# A nanobody against the ribonuclease P protein component

The starting design was a 117-residue nanobody (VHH) directed at the protein component of ribonuclease P from Gammaproteobacteria. All structures and binding outcomes here came from a structure prediction model, and none was measured in an assay.

Target sequence: MPVPLARFDKSRRLLKAAEFQAVFDKAHYKVGHQHFLVLATRNPLGHPRLGLVIGKKNIRRAVKRNRIKRVVRDTFRLSNPSLDSLDIIFLARKGFDTLLPSQQTTIMRDTWQRLARKVERE

Starting design: QLQLVESGGGLVQAGGSLRLSCTASGSTAKMGWFRQGPGKEREFVASIMVKSGRTYYVDSVKGRFTISRDNAKNTLYLQMNSLKSEDTAVYYCAAVTLEGGIWWDHWGKGTRVTVSS

The predicted pose of the binder on its target:
């Protein structure tokens, strides 16, 4: 019997290159921002999975990349249950690291709500 | 602690119908059905958002299965029509609680469905 945890374990993440490529190829939902892009496609799992693309070319400092990973994961974990059956990629662009952590958090909460509204309209 | 109790499983001939029920002892944000066939991993079947009523189905059951909920009885249903032998499985009710985030964190013990030719 599976015991789903409230934590962000491996079953909740995109880990394999093929999983990321499938989202890039079939993204039905997109939420754009000056400093990132969120892409999503439907999965058959009954719960969301999140993958992060936060490269050195966009966010040079490892400390900043790790902070962004934490903010994105934490806001996602506490987000709207309407984000159901989606494989989701957060793709960082240049500049997201220049925002205050509180601004990053506010923006990501809004981003997850915007994604949920797009999913609900269809 | 939230309790989920399934009922309605049984033996049915291919092409037949069954309705599964699951009564929840408390409030939920999302409810759904999973199933595990012989020698297979547990797989998602269908879900319903309690507040909005929005539903999701895996492709293999679309058009044949209907998930629904009676809010007054706090009861989840799965109407299974045009049953096939590959639908043979133990069916599990599952829930996401209002406090638990976005992951399935409560599970029933399951009810067995056997589809014979």
């Amino acid at each position: 019997m599976p015991v789903p945890l409230a934590r962000f374990d491996k079953s909740r993440r995109l880990l394999k290159a093929a999983e990321f490529q499938a989202v890039f190829d079939k993204a039905h939902y997109k939420v754009g921002h000056q400093h990132f892009l969120v892409l999503a496609t439907r999965n058959p799992l009954g719960h969301p999975r999140l993958g992060l693309v936060i490269g050195k070319k966009n966010i040079r400092r490892a400390v900043k990349r790790n902070r962004i990973k934490r903010v994105v994961r934490d806001t996602f974990r506490l987000s709207n249950p309407s984000l159901d059956s989606l494989d989701i990629i957060f793709l960082a662009r240049k500049g997201f690291d220049t925002l205050l952590p509180s601004q990053q958090t506010t923006i990501m909460r809004d981003t997850w709500q915007r994604l949920a509204r797009k999913v609900e309209r269809e | 602690q939230l309790q989920l109790v399934e009922s309605g499983g049984g033996l049915v001939q291919a092409g037949g119908s069954l309705r599964l029920s699951c009564t929840a002892s408390g409030s939920t944000a999302k409810m759904g059905w999973f199933r595990q066939g012989p020698g297979k991993e547990r797989e998602f079947v269908a879900s319903i958002m309690v507040k909005s009523g929005r539903t999701y189905y895996v492709d293999s059951v679309k058009g044949r299965f209907t998930i629904s909920r009676d809010n007054a009885k706090n009861t989840l249903y799965l109407q299974m029509n045009s049953l096939k032998s590959e639908d043979t499985a133990v069916y599990y009710c599952a829930a996401v609680t209002l406090e638990g985030g976005i992951w399935w964190d409560h599970w029933g013990k399951g009810t067995r469905v056997t589809v014979s030719s």

Residues are numbered sequentially along each chain, not by an antibody scheme. The nanobody sat mostly against target loops. Its Lys30 and Ser47 met target Asp84, its Met49 lay on Pro81 and Ser82, and its Phe44 covered Leu45 and Gly46. Binder Tyr56 and Arg54 lay beside target Arg42, on a strand. In the third binding loop (CDR3), Ile102 and Trp103 shared a surface around target Pro48 and Phe76, while Trp104 reached target Gly46.

Each variant carried one binder substitution and was compared with its parent sequence, the best design up to that point.

## The target's loops and the edge near Glu120

W104S replaced a tryptophan that hydrogen-bonded to the backbone of target Gly46. Predicted affinity diminished versus the parent sequence. The model could not place the variant reliably, so its contacts were unknown. Serine can also donate a hydrogen bond, but it was probably too short to reach the same backbone.

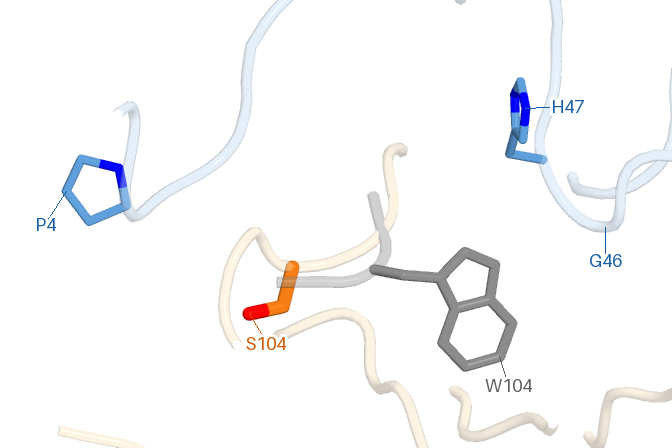
W104S near target Pro4, Gly46 and His47, with the old side chain in gray, the new one in orange and target residues in blue. These views use one predicted model apiece and draw its polar contacts as dashes; the text follows the consensus of the predictions, so the two can differ.

R54W exchanged an arginine that hydrogen-bonded to the backbone of target Val119 and Glu120 while lying near the like-charged target Arg42. From what the model said, the substitution likely diminished binding greatly. No dependable pose emerged. Any relief of charge repulsion was presumably outweighed by losing the backbone bonds or having to fit a bulky ring.

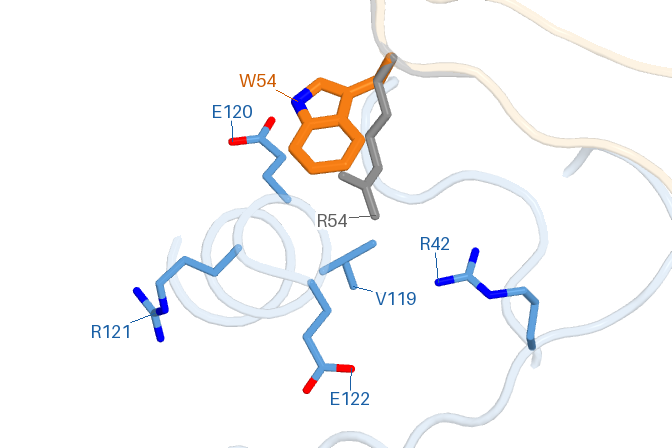
R54W laid onto the parent's pose, with target Arg42, Val119 and Glu120.

M49Y put an aromatic ring in place of the methionine resting on target Pro81 and Ser82. Set against the parent sequence, its predicted binding was inferior. Its placement was uncertain, but a flexible methionine may follow the contour of this loop more closely than a rigid ring can.

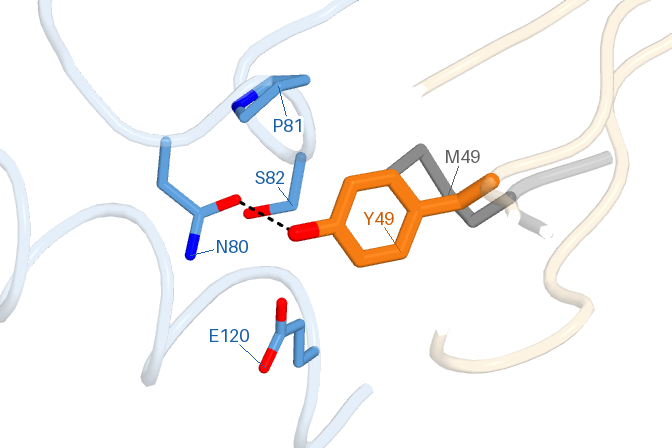
M49Y beside target Asn80, Pro81 and Ser82.

K30I changed the lysine that lay against target Asp84 and formed a salt bridge with it. The variant was predicted to bind much worse, and the model settled on no clear arrangement. Isoleucine is short, branched and uncharged, so it probably left the target carboxylate without a charged partner.

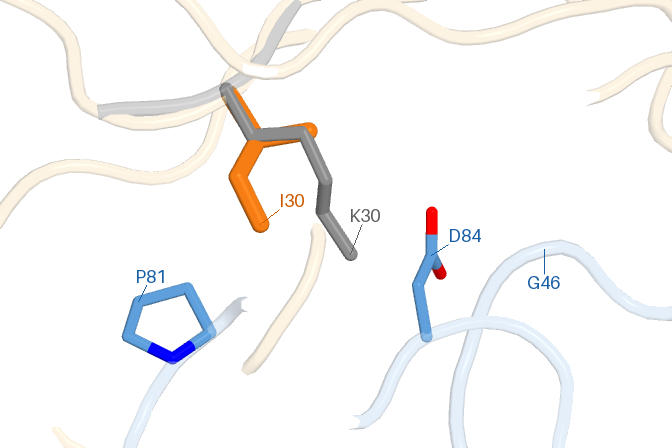
K30I laid onto the parent's pose, with target Gly46, Pro81 and Asp84.

W103Y altered the tryptophan that spanned target Ala6, Phe8, Arg12, Pro48 and Phe76. The computed verdict on binding was unfavorable. The new contacts could not be read with confidence. Tyrosine is still aromatic, but its single ring likely covered less of this broad, largely nonpolar patch.

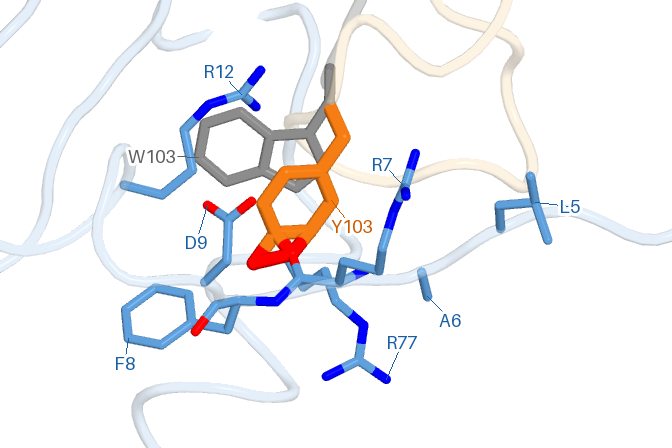
W103Y among target Ala6, Arg7, Phe8 and Arg12.

R54Y placed tyrosine where arginine had bonded to the backbone of target Val119 and Glu120. Modelled affinity fell relative to the parent sequence, and there was no trustworthy pose to inspect. As with tryptophan, a stiff aromatic side chain seemed a poor substitute for arginine's flexible reach and hydrogen-bond donors.

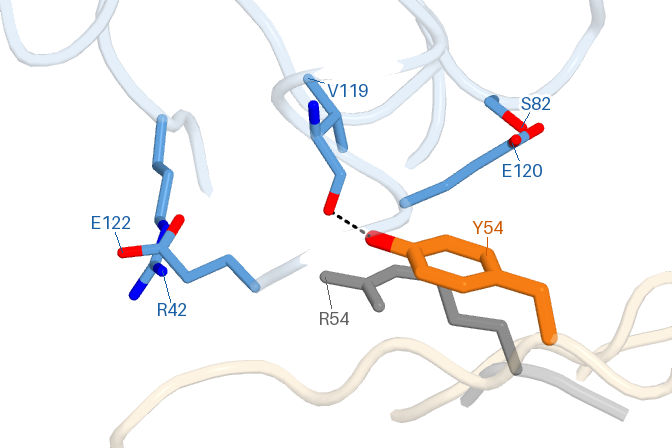
R54Y near target Arg42, Val119 and Glu120.

K30W swapped the lysine paired with target Asp84 for tryptophan. According to the model, this likely weakened binding by a large margin. The bound geometry was unresolved. Since both an aliphatic and an aromatic replacement fared badly, the missing positive charge was the simplest explanation.

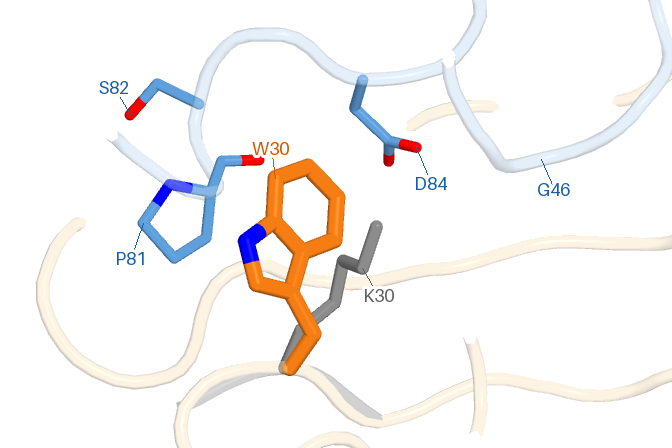
K30W laid onto the parent's pose, with target Pro81, Ser82 and Asp84.

## The Asp84 contact and the base of CDR3

S47R replaced a serine that hydrogen-bonded to target Asp84. Compared with the parent sequence, its predicted binding was superior, and S47R was carried forward. Arg47 lay against Asp84 and formed a salt bridge, which apparently outweighed its closeness to the positive target Arg42. Elsewhere, binder Arg54 lost its own close approach to Arg42, along with its hydrogen bond to the backbone of target Val119.

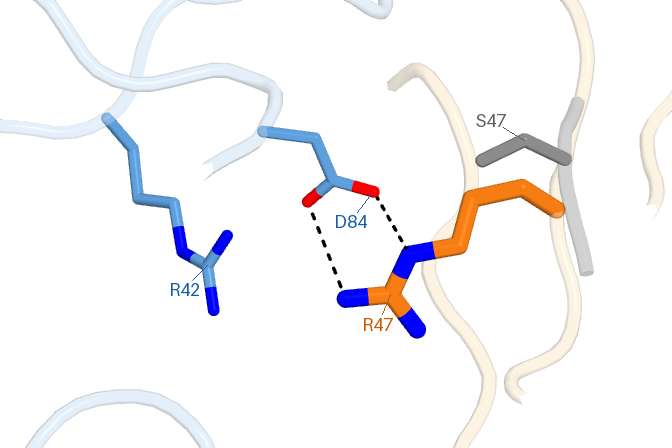
S47R with target Arg42 and Asp84.

V96W, made on the new parent sequence, enlarged a valine that only grazed target Pro81. This variant was expected to bind far worse. It could not be positioned with any certainty. A light contact need not mean there is spare room, and tryptophan may have crowded the target loop or distorted the base of CDR3.

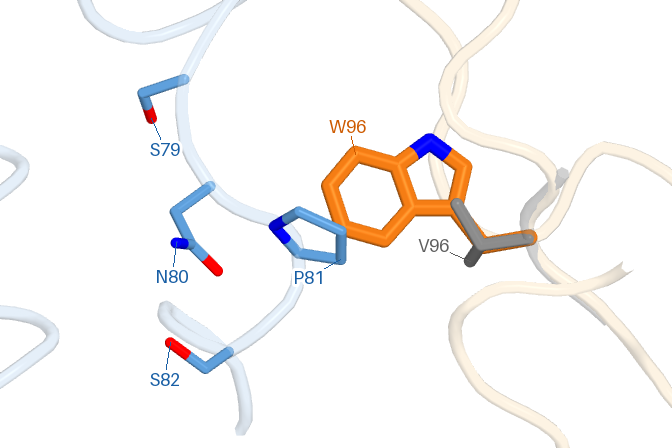
V96W laid onto the parent's pose, with target Ser79 through Ser82.

R47L put leucine in place of the arginine salt-bridged to target Asp84. The verdict on predicted binding was strongly unfavorable, with no reliable picture of the complex. Leucine can offer the aspartate neither arginine's charge nor serine's hydrogen bond, which probably accounted for the drop.

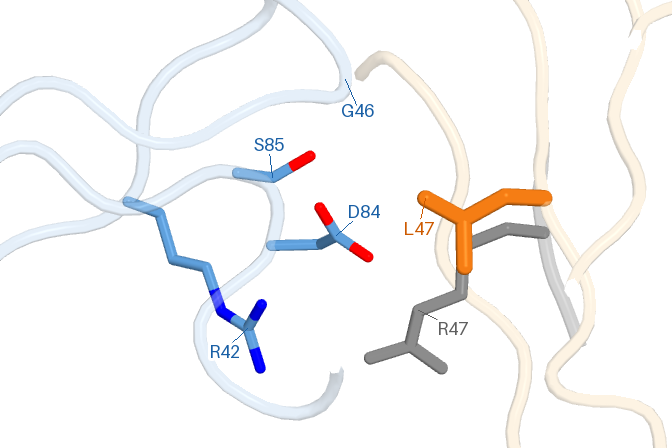
R47L near target Arg42, Asp84 and Ser85.

D105W changed a CDR3 aspartate that had no consistent contact with the target. Computed affinity diminished sharply versus the parent sequence. The pose was uncertain, and the contacts did not explain the result. One possibility is that the aspartate helped maintain the loop shape that presented binder Trp103 and Trp104.

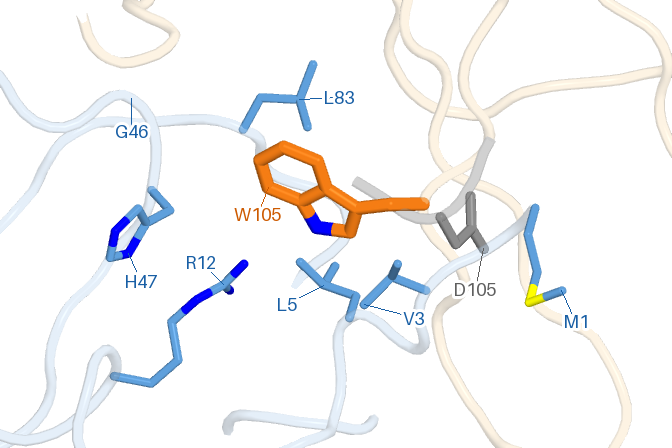
D105W with target Val3, Leu5, Arg12 and His47.

R47G removed the side chain that paired with target Asp84 next to target Arg42. The model indicated that this likely reduced binding severely, and it gave no firm placement. Glycine and leucine both removed the like charge near Arg42 and both fared badly, suggesting that the salt bridge was worth more than the repulsion cost.

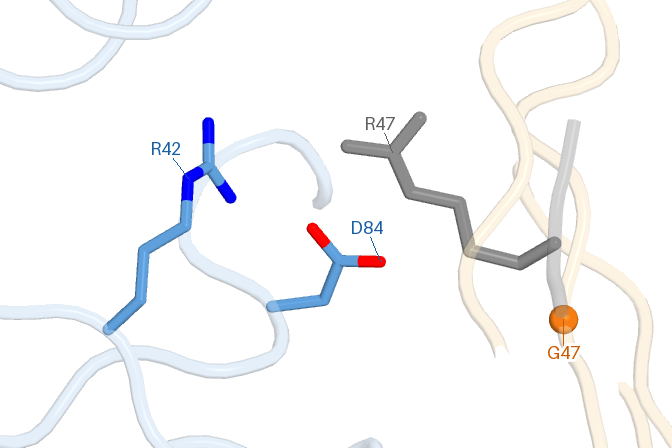
R47G with target Arg42 and Asp84.

## The Arg12 patch and the surfaces from Arg77 to Glu120

W103M replaced the tryptophan that, in this parent sequence, rested on target Phe8, Arg12, His47 and Pro48. Set against that parent, its modelled binding was inferior. Met103 touched target Arg7 and Arg12, and binder Ile102 lost its contact with target Asn80. A slim hydrophobic chain apparently reached only part of the surface that the flat indole ring had covered.

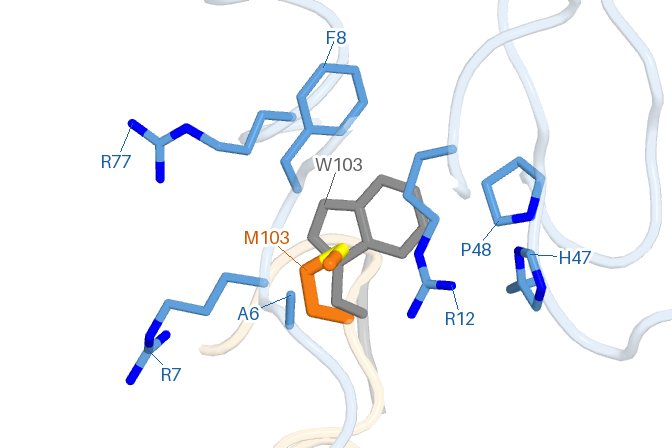
W103M among target Arg7, Phe8, Arg12, His47 and Pro48.

M49S shortened the methionine lying across target Pro81 and Ser82. The variant probably bound much worse, by the model's estimate. Its contacts could not be assigned, but a small polar residue would be expected to give up the nonpolar packing on the proline. Together with M49Y, this suggested a need for both length and flexibility.

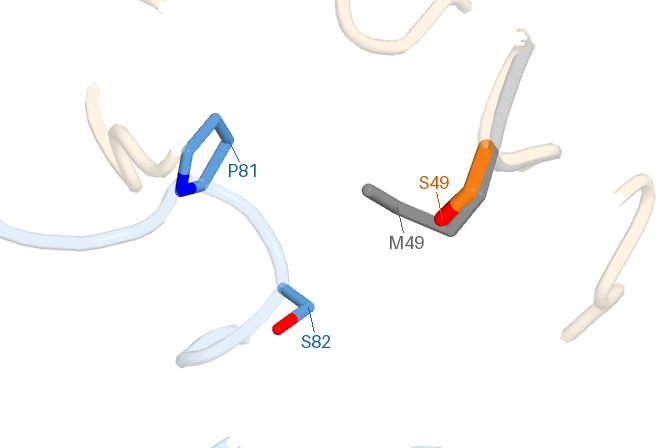
M49S laid onto the parent's pose, with target Pro81 and Ser82.

W103S put serine in place of the ring that contacted target Phe8, Arg12, His47 and Pro48. The predicted effect on binding was highly unfavorable, and no convincing pose was obtained. Tyrosine and methionine had cost less against their parent sequences, consistent with this position depending on a large nonpolar surface.

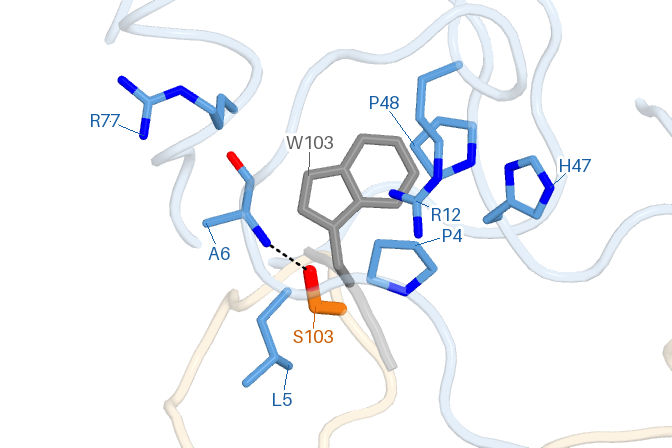
W103S near target Ala6, Arg12, His47 and Pro48.

R54E reversed the charge of an arginine that now leaned on target Glu120 and hydrogen-bonded to the backbone of Glu120 and Glu122. Predicted affinity declined from that of the parent sequence. Glu54 only brushed target Val119 and Glu120. Binder Phe34 gained contact with target Gly46, while binder Ile102 gained a backbone hydrogen bond with target Arg77 and lost touch with Asn80. Glutamate cannot donate hydrogen bonds to backbone carbonyls, and the gains elsewhere seemingly did not compensate.

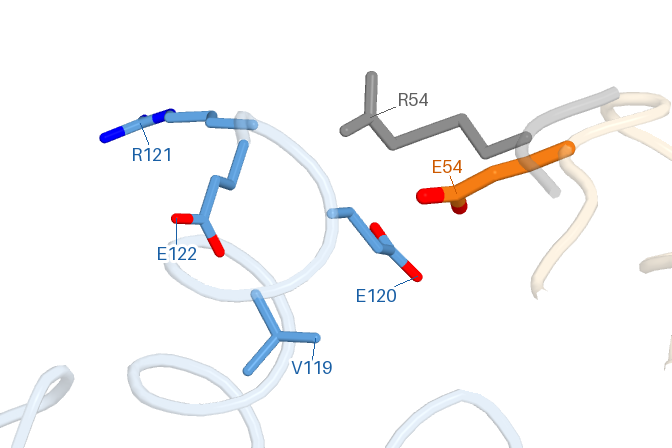
R54E beside target Val119 through Glu122.

G101S added a small side chain to a CDR3 glycine that lightly touched target Arg77, Ser79 and Pro81. From what the model said, it likely enhanced binding, and the substitution was kept. Ser101 settled against Arg77, in a target helix. Neighboring binder Ile102 gained a backbone-to-backbone hydrogen bond with Arg77 and contact with target Leu83, while leaving target Pro48 and Ser79. Serine is less flexible than glycine, so it may have steadied the loop as well as adding contact.

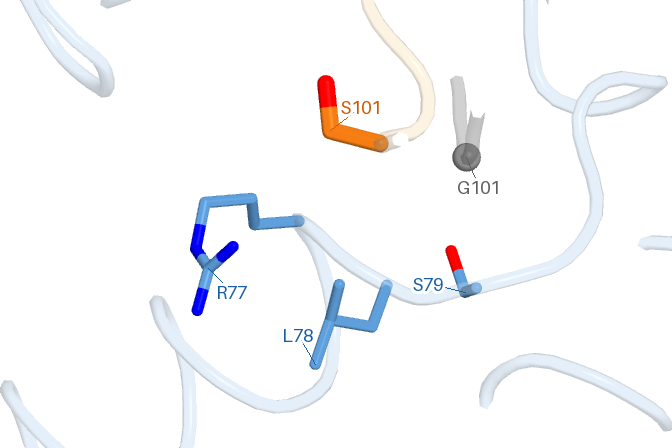
G101S beside target Arg77, Leu78 and Ser79.

## The whole interface

The best design of the series combined S47R and G101S. It was predicted to bind far better than the starting design, and its interface was modelled with moderate confidence.

Final design: QLQLVESGGGLVQAGGSLRLSCTASGSTAKMGWFRQGPGKEREFVARIMVKSGRTYYVDSVKGRFTISRDNAKNTLYLQMNSLKSEDTAVYYCAAVTLEGSIWWDHWGKGTRVTVSS

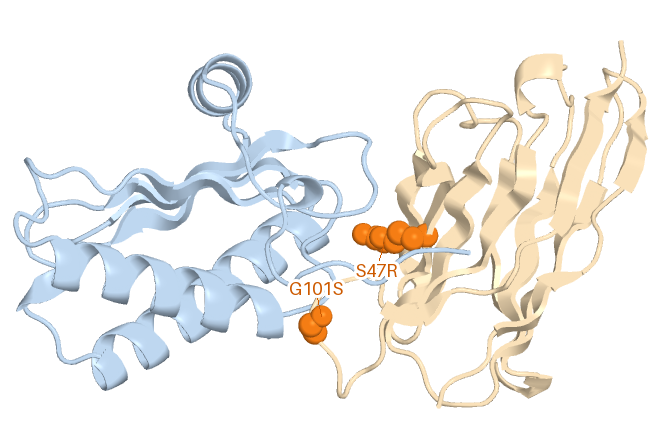
The final complex, with the target in pale blue, the binder in pale orange and the S47R and G101S side chains as orange spheres.

## What this target wants from a binder

The predictions favored positive side chains at binder positions 30 and 47, where lysine and arginine both formed salt bridges with target Asp84. In the final design, Lys30 also lay on target Pro81 and hydrogen-bonded to its backbone. Nearby, the flexible, nonpolar binder Met49 suited target Pro81 and Ser82, and a long hydrogen-bond donor, binder Arg54, suited the backbone of target Glu120.

In CDR3, the predictions favored tryptophan at 103, covering target Phe8, Arg12, Pro48 and Phe76 and bonding to the Arg7 backbone, and tryptophan at 104, reaching the backbone of target Gly46. Serine was preferred to glycine at 101, against target Arg77. Binder Ile102, Phe44 and Tyr56 also supplied packing, but they were never varied, so their preferences remained untested.

The changes to avoid, as far as the predictions went, were removing the positive charges beside target Asp84, shrinking either interface tryptophan, trading binder Met49 for a small polar residue or a ring, making position 54 aromatic or acidic, and adding tryptophan at positions 96 or 105, despite their having little or no contact with the target.